Side-chain edits in a minibinder against an isopropylmalate dehydratase subunit

Our target is 3-isopropylmalate dehydratase small subunit 1 from Deinococcus radiodurans: MPRIWKFGDSVNTDDILPGKFAPFMAGEDVFQTFAFHYVRPEFAAQVQPGDVLIGGRNWGLGSSREYAPQALKKLHIGGIVAPSFARIHYRNLLNLGIPAFEYDLTELLEDGDEVTLDAQTGLLTYADGTVQLPPPPEFLREALKEGSILEFFKKHGRFPGEEPGAEASTETASAAE

Our starting design is a minibinder of 73 residues: GDEEIEEIIKGLERMINTNLDKSEEMYDVAYSFVANVITLVKAEPGDNSEHIAKLDALLAEIKAKKEAAEAAQ

Predicted structure:
């Protein structure tokens, strides 16, 4: 069962992945094992696929480096819920196919609570009921079904939010080779 | 590989020219996606300078369109 990992306000990108553990320093295969190394050292060893992170305001402040959301992607988290996100970090999460929802769950849920999060609808189910998180925009829901925007493009030949069939108009160029 | 990169660039050019002004989220997502593609292309072996130049131009175009949209409100 997916469970909650609860954090406070202003979790920044160095909290999520300290710069000295960037992939080129720690290794491309292992850098995610240092996620939250200083603030929650047990996280990377104990997190399970589908676990949900909740936090306070300003999740993802700091540098624009993509290593922090890449570490979370490699750990297969089910999503992040916080009342606000730093915009660059938010964009990186969505591009990598990590669901992110603007909502404050810190008064409702605690560390270790069992939850189910439906990323398509934003419906979160917990022991005492359900919470409707803001659903993601339709174009992002298409991408989440495929895992990421890049994976969506590889499968469909178009970007999410384009009209179906837009990809055919770019294939009319010479195919002699 | 190179064929995938060229198809991504064509798709981005189409999306930027036809869809980018539909929502503020699309400016942000498009920018971040192009930045991520640049990182992937830089990691590919060989001379990628032409692809990187095209992608850098797309980043600049997205930023300019976002700034123009913000100035017009």
């Amino acid at each position: 069962m997916p469970r909650i990992w609860k954090f406070g306000d202003s979790v920044n990108t160095d909290d999520i992945l300290p710069g000295k553990f960037a992939p080129f320093m720690a290794g491309e295969d292992v850098f995610q094992t240092f996620a939250f190394h200083y603030v929650r050292p047990e996280f990377a060893a104990q997190v399970q696929p589908g676990d949900v992170l909740i936090g306070g305001r300003n999740w993802g402040l700091g540098s624009s480096r993509e290593y922090a959301p890449q570490a979370l992607k490699k750990l297969h988290i089910g999503g992040i819920v916080a009342p606000s996100f730093a915009r660059i970090h938010y964009r990186n999460l969505l591009n990598l196919g990590i669901p992110a929802f603007e909502y404050d769950l810190t008064e409702l849920l605690e560390d270790g609570d069992e939850v189910t999060l439906d990323a398509q609808t934003g419906l979160l189910t917990y022991a005492d009921g359900t919470v409707q998180l803001p659903p993601p925009p339709e174009f992002l829901r298409e991408a989440l079904k495929e895992g990421s925007i890049l994976e969506f493009f590889k499968k469909h030949g178009r970007f999410p939010g384009e009209e179906p069939g837009a990809e055919a108009s770019t294939e009319t160029a010479s195919a002699a080779e | 590989g190179d064929e995938e990169i060229e198809e991504i660039i064509k798709g981005l050019e189409r999306m930027i020219n036809t869809n980018l002004d539909k929502s503020e989220e699309m400016y942000d997502v498009a920018y971040s996606f192009v930045a991520n593609v640049i990182t992937l292309v830089k990691a590919e072996p060989g001379d990628n300078s032409e692809h990187i130049a095209k992608l850098d131009a797309l980043l600049a175009e997205i930023k300019a369109k976002k700034e123009a949209a913000e100035a017009a409100q």

The target site includes basic R87 and R91, polar N95 and hydrophobic F139, I149, L150 and F153, all in helices, plus a loop stretch from G157 to E163. Nothing here has been assayed; structures and outcomes alike are computed. Each mutant is compared with the parent, the best design so far. The first parent is the starting design, which cannot be placed reliably on the target.

Does F33Y, in the binder's second helix, help or hurt?

Result: it helps predicted binding greatly, and this mutant becomes the parent. A definite pose emerges, with Y33 against target N95, I149, F159 and P160, hydrogen-bonded to the P160 backbone. Tyrosine keeps the aromatic ring and adds a hydroxyl, which plausibly fastens that ring to the loop.

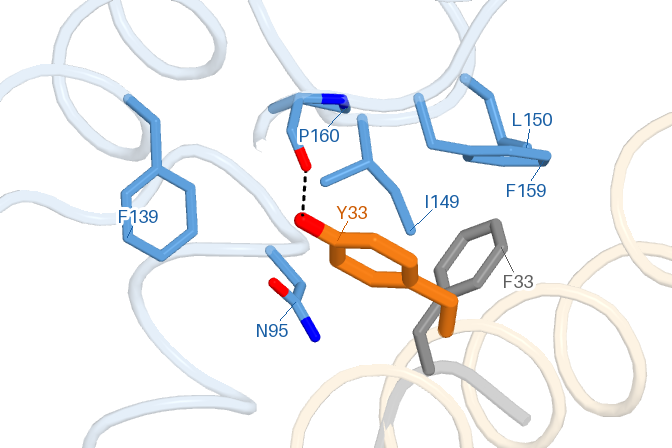
F33Y, with the old side chain gray, the new one orange, and target residues including N95, I149, F159 and P160 blue. The close-ups each come from a single predicted structure, whose polar contacts are dashed; the description keeps to bonds found in a majority of the models.

Does M15F, in the first helix, weaken binding?

Result: no, it is predicted to strengthen it, and we keep the edit. Both side chains touch target F159 and E162. With the partners unchanged, the gain may come from a rigid ring fitting against F159 better than flexible methionine does.

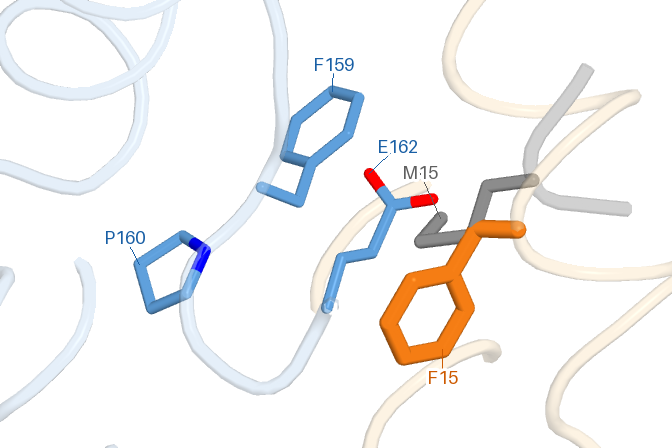
M15F beside target F159, P160 and E162.

Would dropping K10Y from the panel mean missing a better binder?

Result: no, it is expected to bind about the same, so the parent stays. This first-helix position still touches target T170 and gains a hydrogen bond to S174. Binder R14, however, loses hydrogen bonds to target A166 and T170, so the changes may cancel.

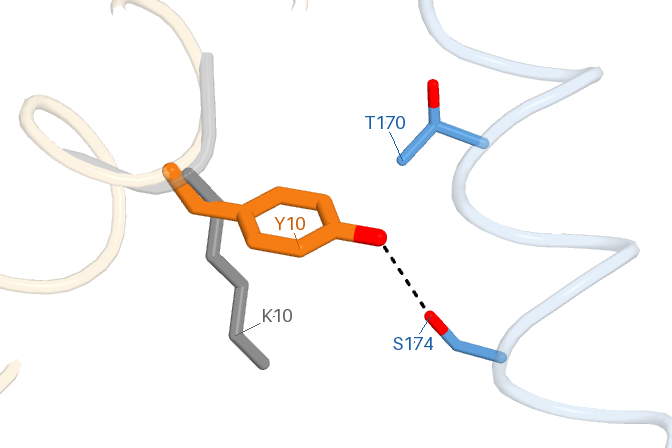
K10Y beside target T170 and S174.

Is the Y33M mutant predicted to bind the target more strongly?

Result: no, it appears to bind more weakly. Methionine retains target F159 but gives up N95, I149 and P160, including the backbone hydrogen bond, and the pose shifts. Hydrophobicity alone seems a poor substitute for a ring bearing a hydroxyl, and Y33 stays.

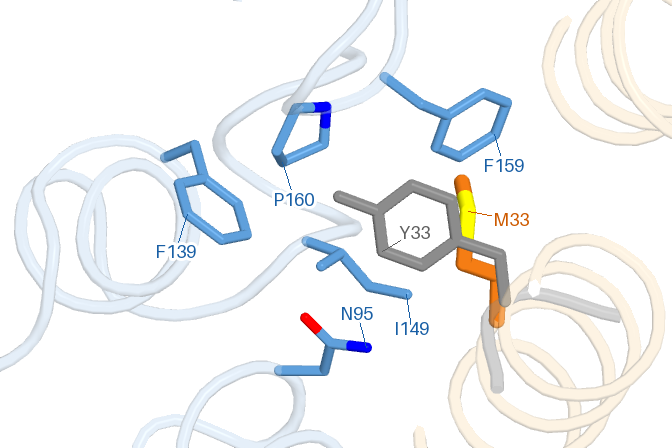
Y33M among target N95, I149, F159 and P160.

Does N36A, in the second helix, strengthen or weaken the complex?

Result: it does neither in the prediction, and we set it aside. Asparagine lies against target I149, whereas alanine meets N95, and nearby binder T39 gains a hydrogen bond to target Q70. The amide at position 36 looks dispensable.

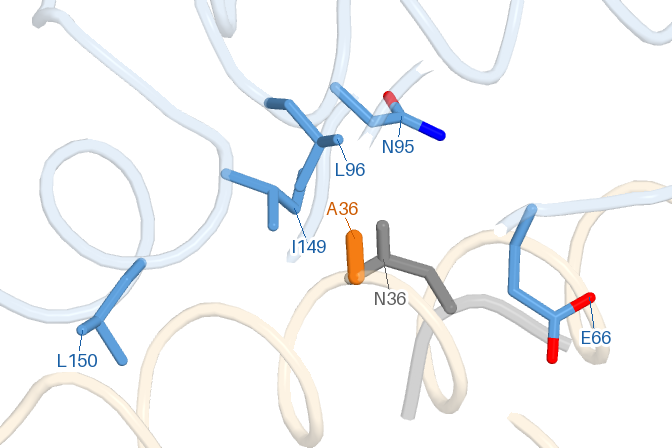
N36A near target N95, L96 and I149.

How does E25W alter the way the binder recognises the target?

Result: modelled recognition worsens sharply, so the parent stands. E25, in the second helix, forms a salt bridge with target R91; with tryptophan, the binder has no dependable pose. The lost charge, the added bulk or both could be responsible.

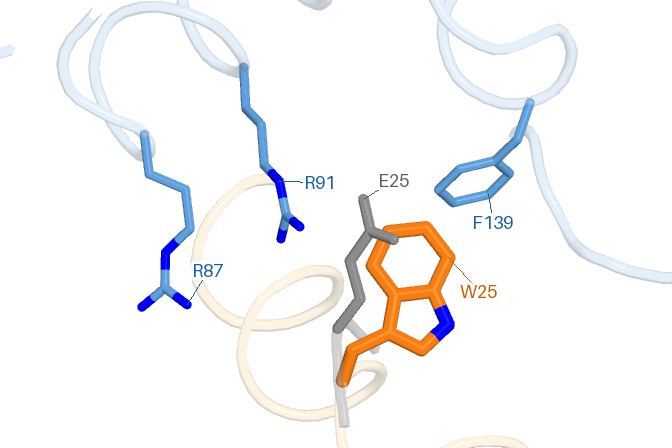
E25W near target R87, R91 and F139.

Does T39M, farther along that helix, help or hurt?

Result: neither, as computed, and we retain threonine. Methionine keeps contact with target Q70 and trades E66 for Y67. Elsewhere, binder N19 gains a hydrogen bond while binder R14 loses contacts, apparently a rearrangement without net benefit.

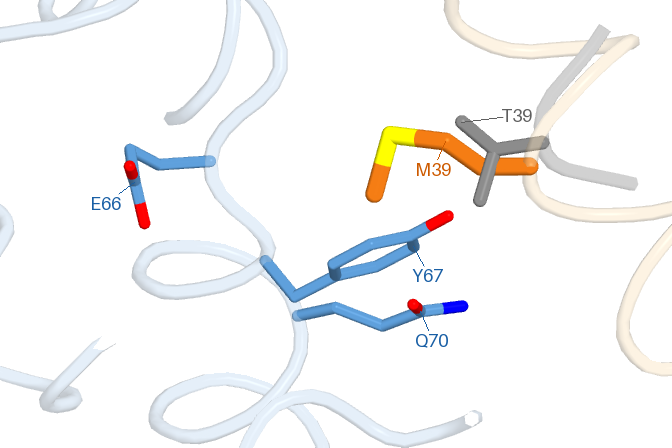
T39M beside target E66, Y67 and Q70.

Does I8L, in the first helix, weaken binding?

Result: no, predicted binding strengthens, and this mutant is the new parent. Isoleucine touches target F153, while leucine reaches both F153 and L150. The two side chains are isomers, so moving the branch away from the backbone probably gives a better fit to this hydrophobic patch.

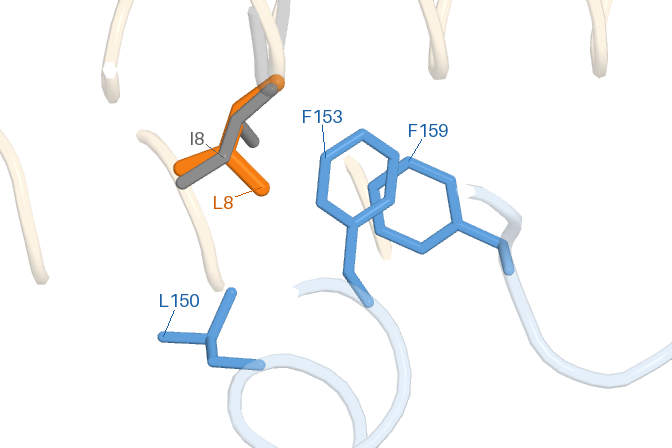
I8L beside target L150, F153 and F159.

With L8 in place, would skipping Y33M mean missing a better binder?

Result: no, computed binding declines steeply, and we drop it. Again only the contact with target F159 survives at this position, and the pose moves. Binder E25 and D28 also lose their salt bridges to target R91 and R87, suggesting that Y33 helps position the whole helix.

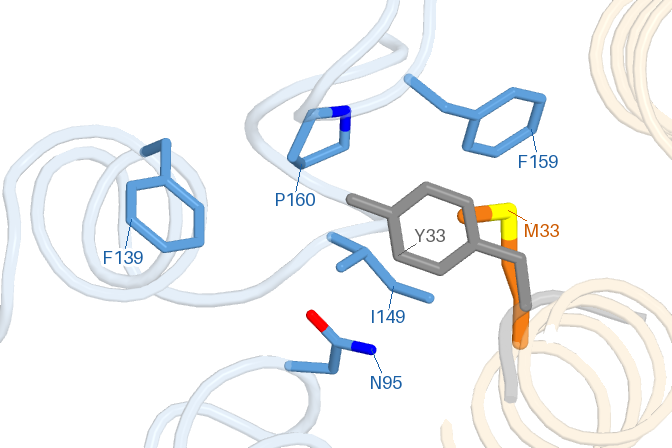
Y33M in the L8 parent, among target N95, I149, F159 and P160.

Is the F15N mutant predicted to bind more strongly?

Result: no, it appears to bind far more weakly, and F15 stays. Phenylalanine rests against target F159 and E162, whereas the asparagine mutant cannot be placed with confidence. Phenylalanine over methionine, with asparagine faring so poorly, suggests a need for broad nonpolar surface here.

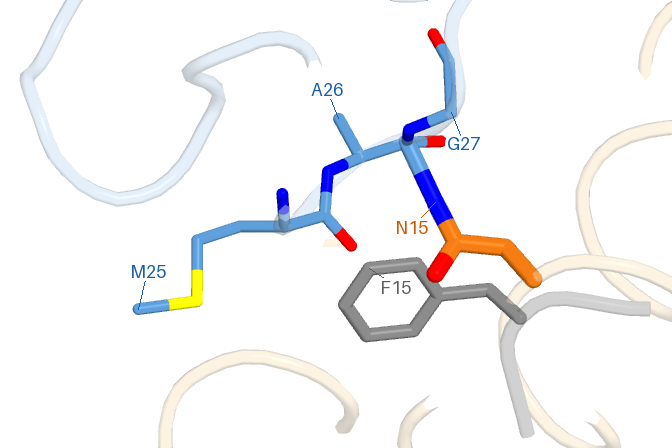
F15N, with the old binder laid onto the new pose, near target M25, A26 and G27.

Does N19I, in the binder loop between these helices, strengthen or weaken the complex?

Result: it weakens the modelled complex and is not kept. Asparagine only grazes target G161 and E162, and isoleucine makes no lasting contact. Yet the pose shifts and the salt bridges to target R87 and R91 disappear. The local contacts do not explain this; perhaps isoleucine's branch next to the backbone strains the loop.

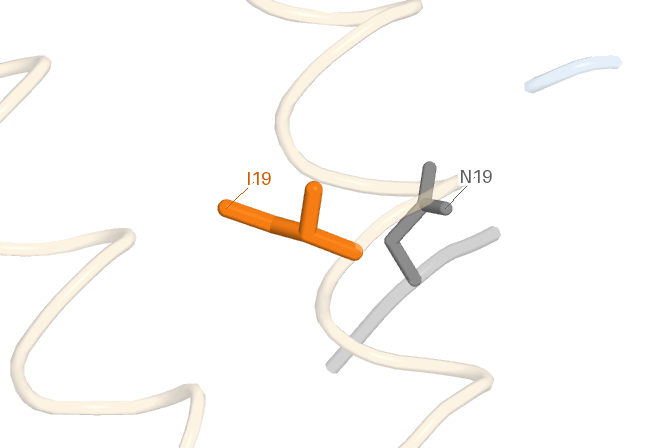
N19I, with the old binder laid onto the new pose and no target residue close enough to draw.

How does D28Q, in the second helix, alter recognition?

Result: predicted recognition is essentially unchanged, and so is our choice of parent. Aspartate forms a salt bridge with target R87 and leans on R91, while glutamine merely brushes both. That salt bridge seems to matter less than the structure would suggest.

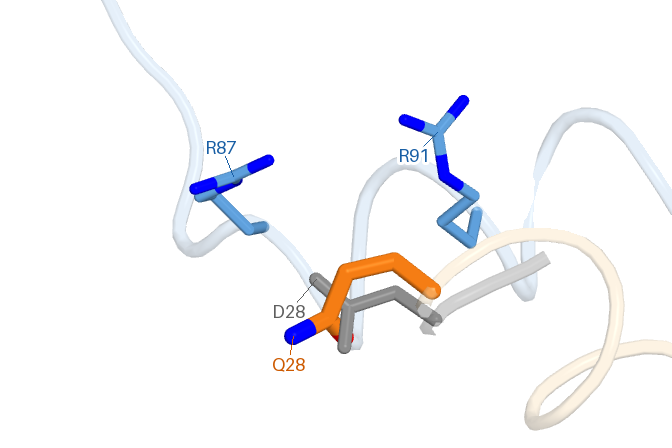
D28Q beside target R87 and R91.

Does D28W help or hurt?

Result: it hurts predicted binding badly, and D28 stays. Tryptophan lies against target R87, without the salt bridge or the R91 contact. Since glutamine also removes the charge and is tolerated, the likelier problem is a bulky ring in this polar spot.

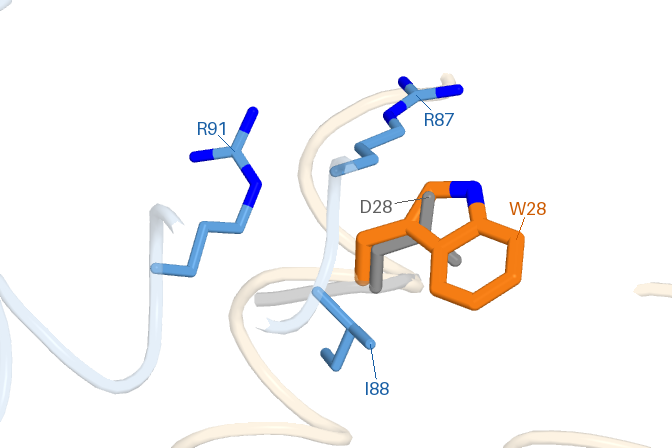
D28W beside target R87, I88 and R91.

Does V29T, at the next position, weaken binding?

Result: yes, it is predicted to, so we keep valine. V29 sits against target R91 and F139; threonine hydrogen-bonds to R91 but loses F139. The side chains are similar in size, which suggests that nonpolar packing is worth more here than the new bond.

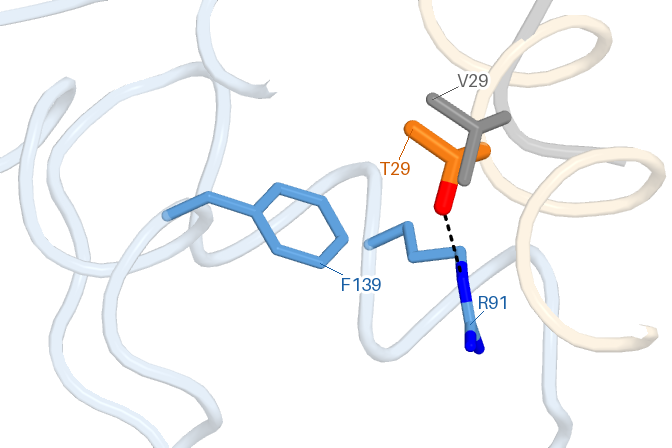
V29T beside target R91 and F139.

Would leaving out N19Y mean missing a better binder?

Result: no, its expected binding is about the same, and the parent holds. Tyrosine reaches target E162 and hydrogen-bonds to the E163 backbone. Meanwhile binder F15 loses target F159 and binder Y33 loses target P160, possibly offsetting the gain.

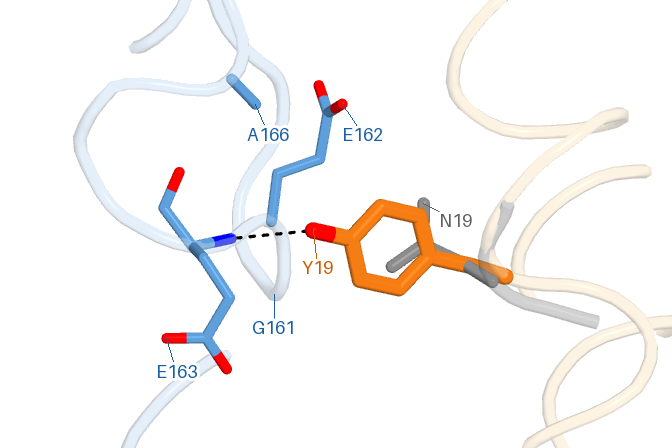
N19Y near target G161, E162 and E163.

Is the N19G mutant predicted to bind more strongly?

Result: no, it appears comparable and is not carried forward. Glycine gives up asparagine's faint contacts. Binder K22 gains a hydrogen bond to the backbone of target G161, while binder F15 loses target F159 and binder D28 loses its salt bridge. With both glycine and tyrosine tolerated, size alone is unlikely to explain the isoleucine result.

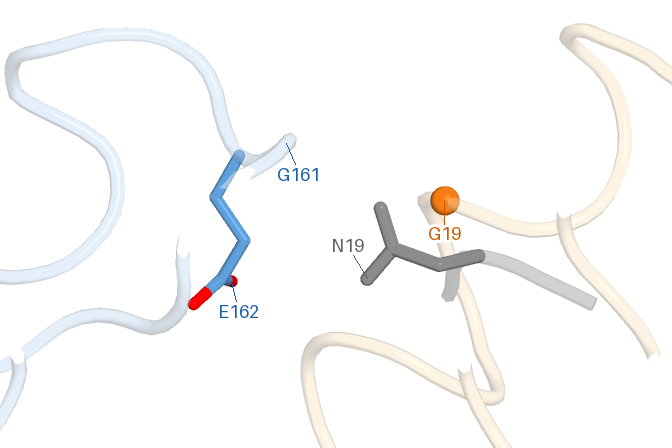
N19G near target G161 and E162.

The best design overall is I8L/M15F/F33Y, with a confident modelled interface and far better predicted binding than the start: GDEEIEELIKGLERFINTNLDKSEEMYDVAYSYVANVITLVKAEPGDNSEHIAKLDALLAEIKAKKEAAEAAQ

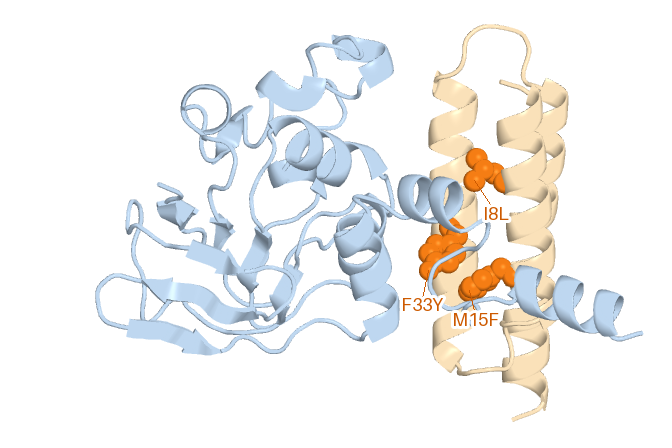
The final complex, with the target pale blue, the binder pale orange and the I8L/M15F/F33Y side chains as orange spheres.

So what does this target want from a binder? The predictions favor tyrosine at binder position 33, its ring against target I149 and F159 and its hydroxyl bonded to the P160 backbone. They favor nonpolar support around it: phenylalanine at 15 against target F159, leucine at 8 against target L150 and F153, and valine at 29 against target F139. Glutamate at 25 supplies a charged partner for target R91.

Binder positions 10, 36 and 39 tolerate the edits tried, as do 28 with glutamine and 19 with glycine or tyrosine, all without predicted gain. The predictions argue against methionine or phenylalanine at 33, small polar side chains at 15 or 29, isoleucine at 19, and tryptophan at 25 or 28, where the binder faces the target's arginines.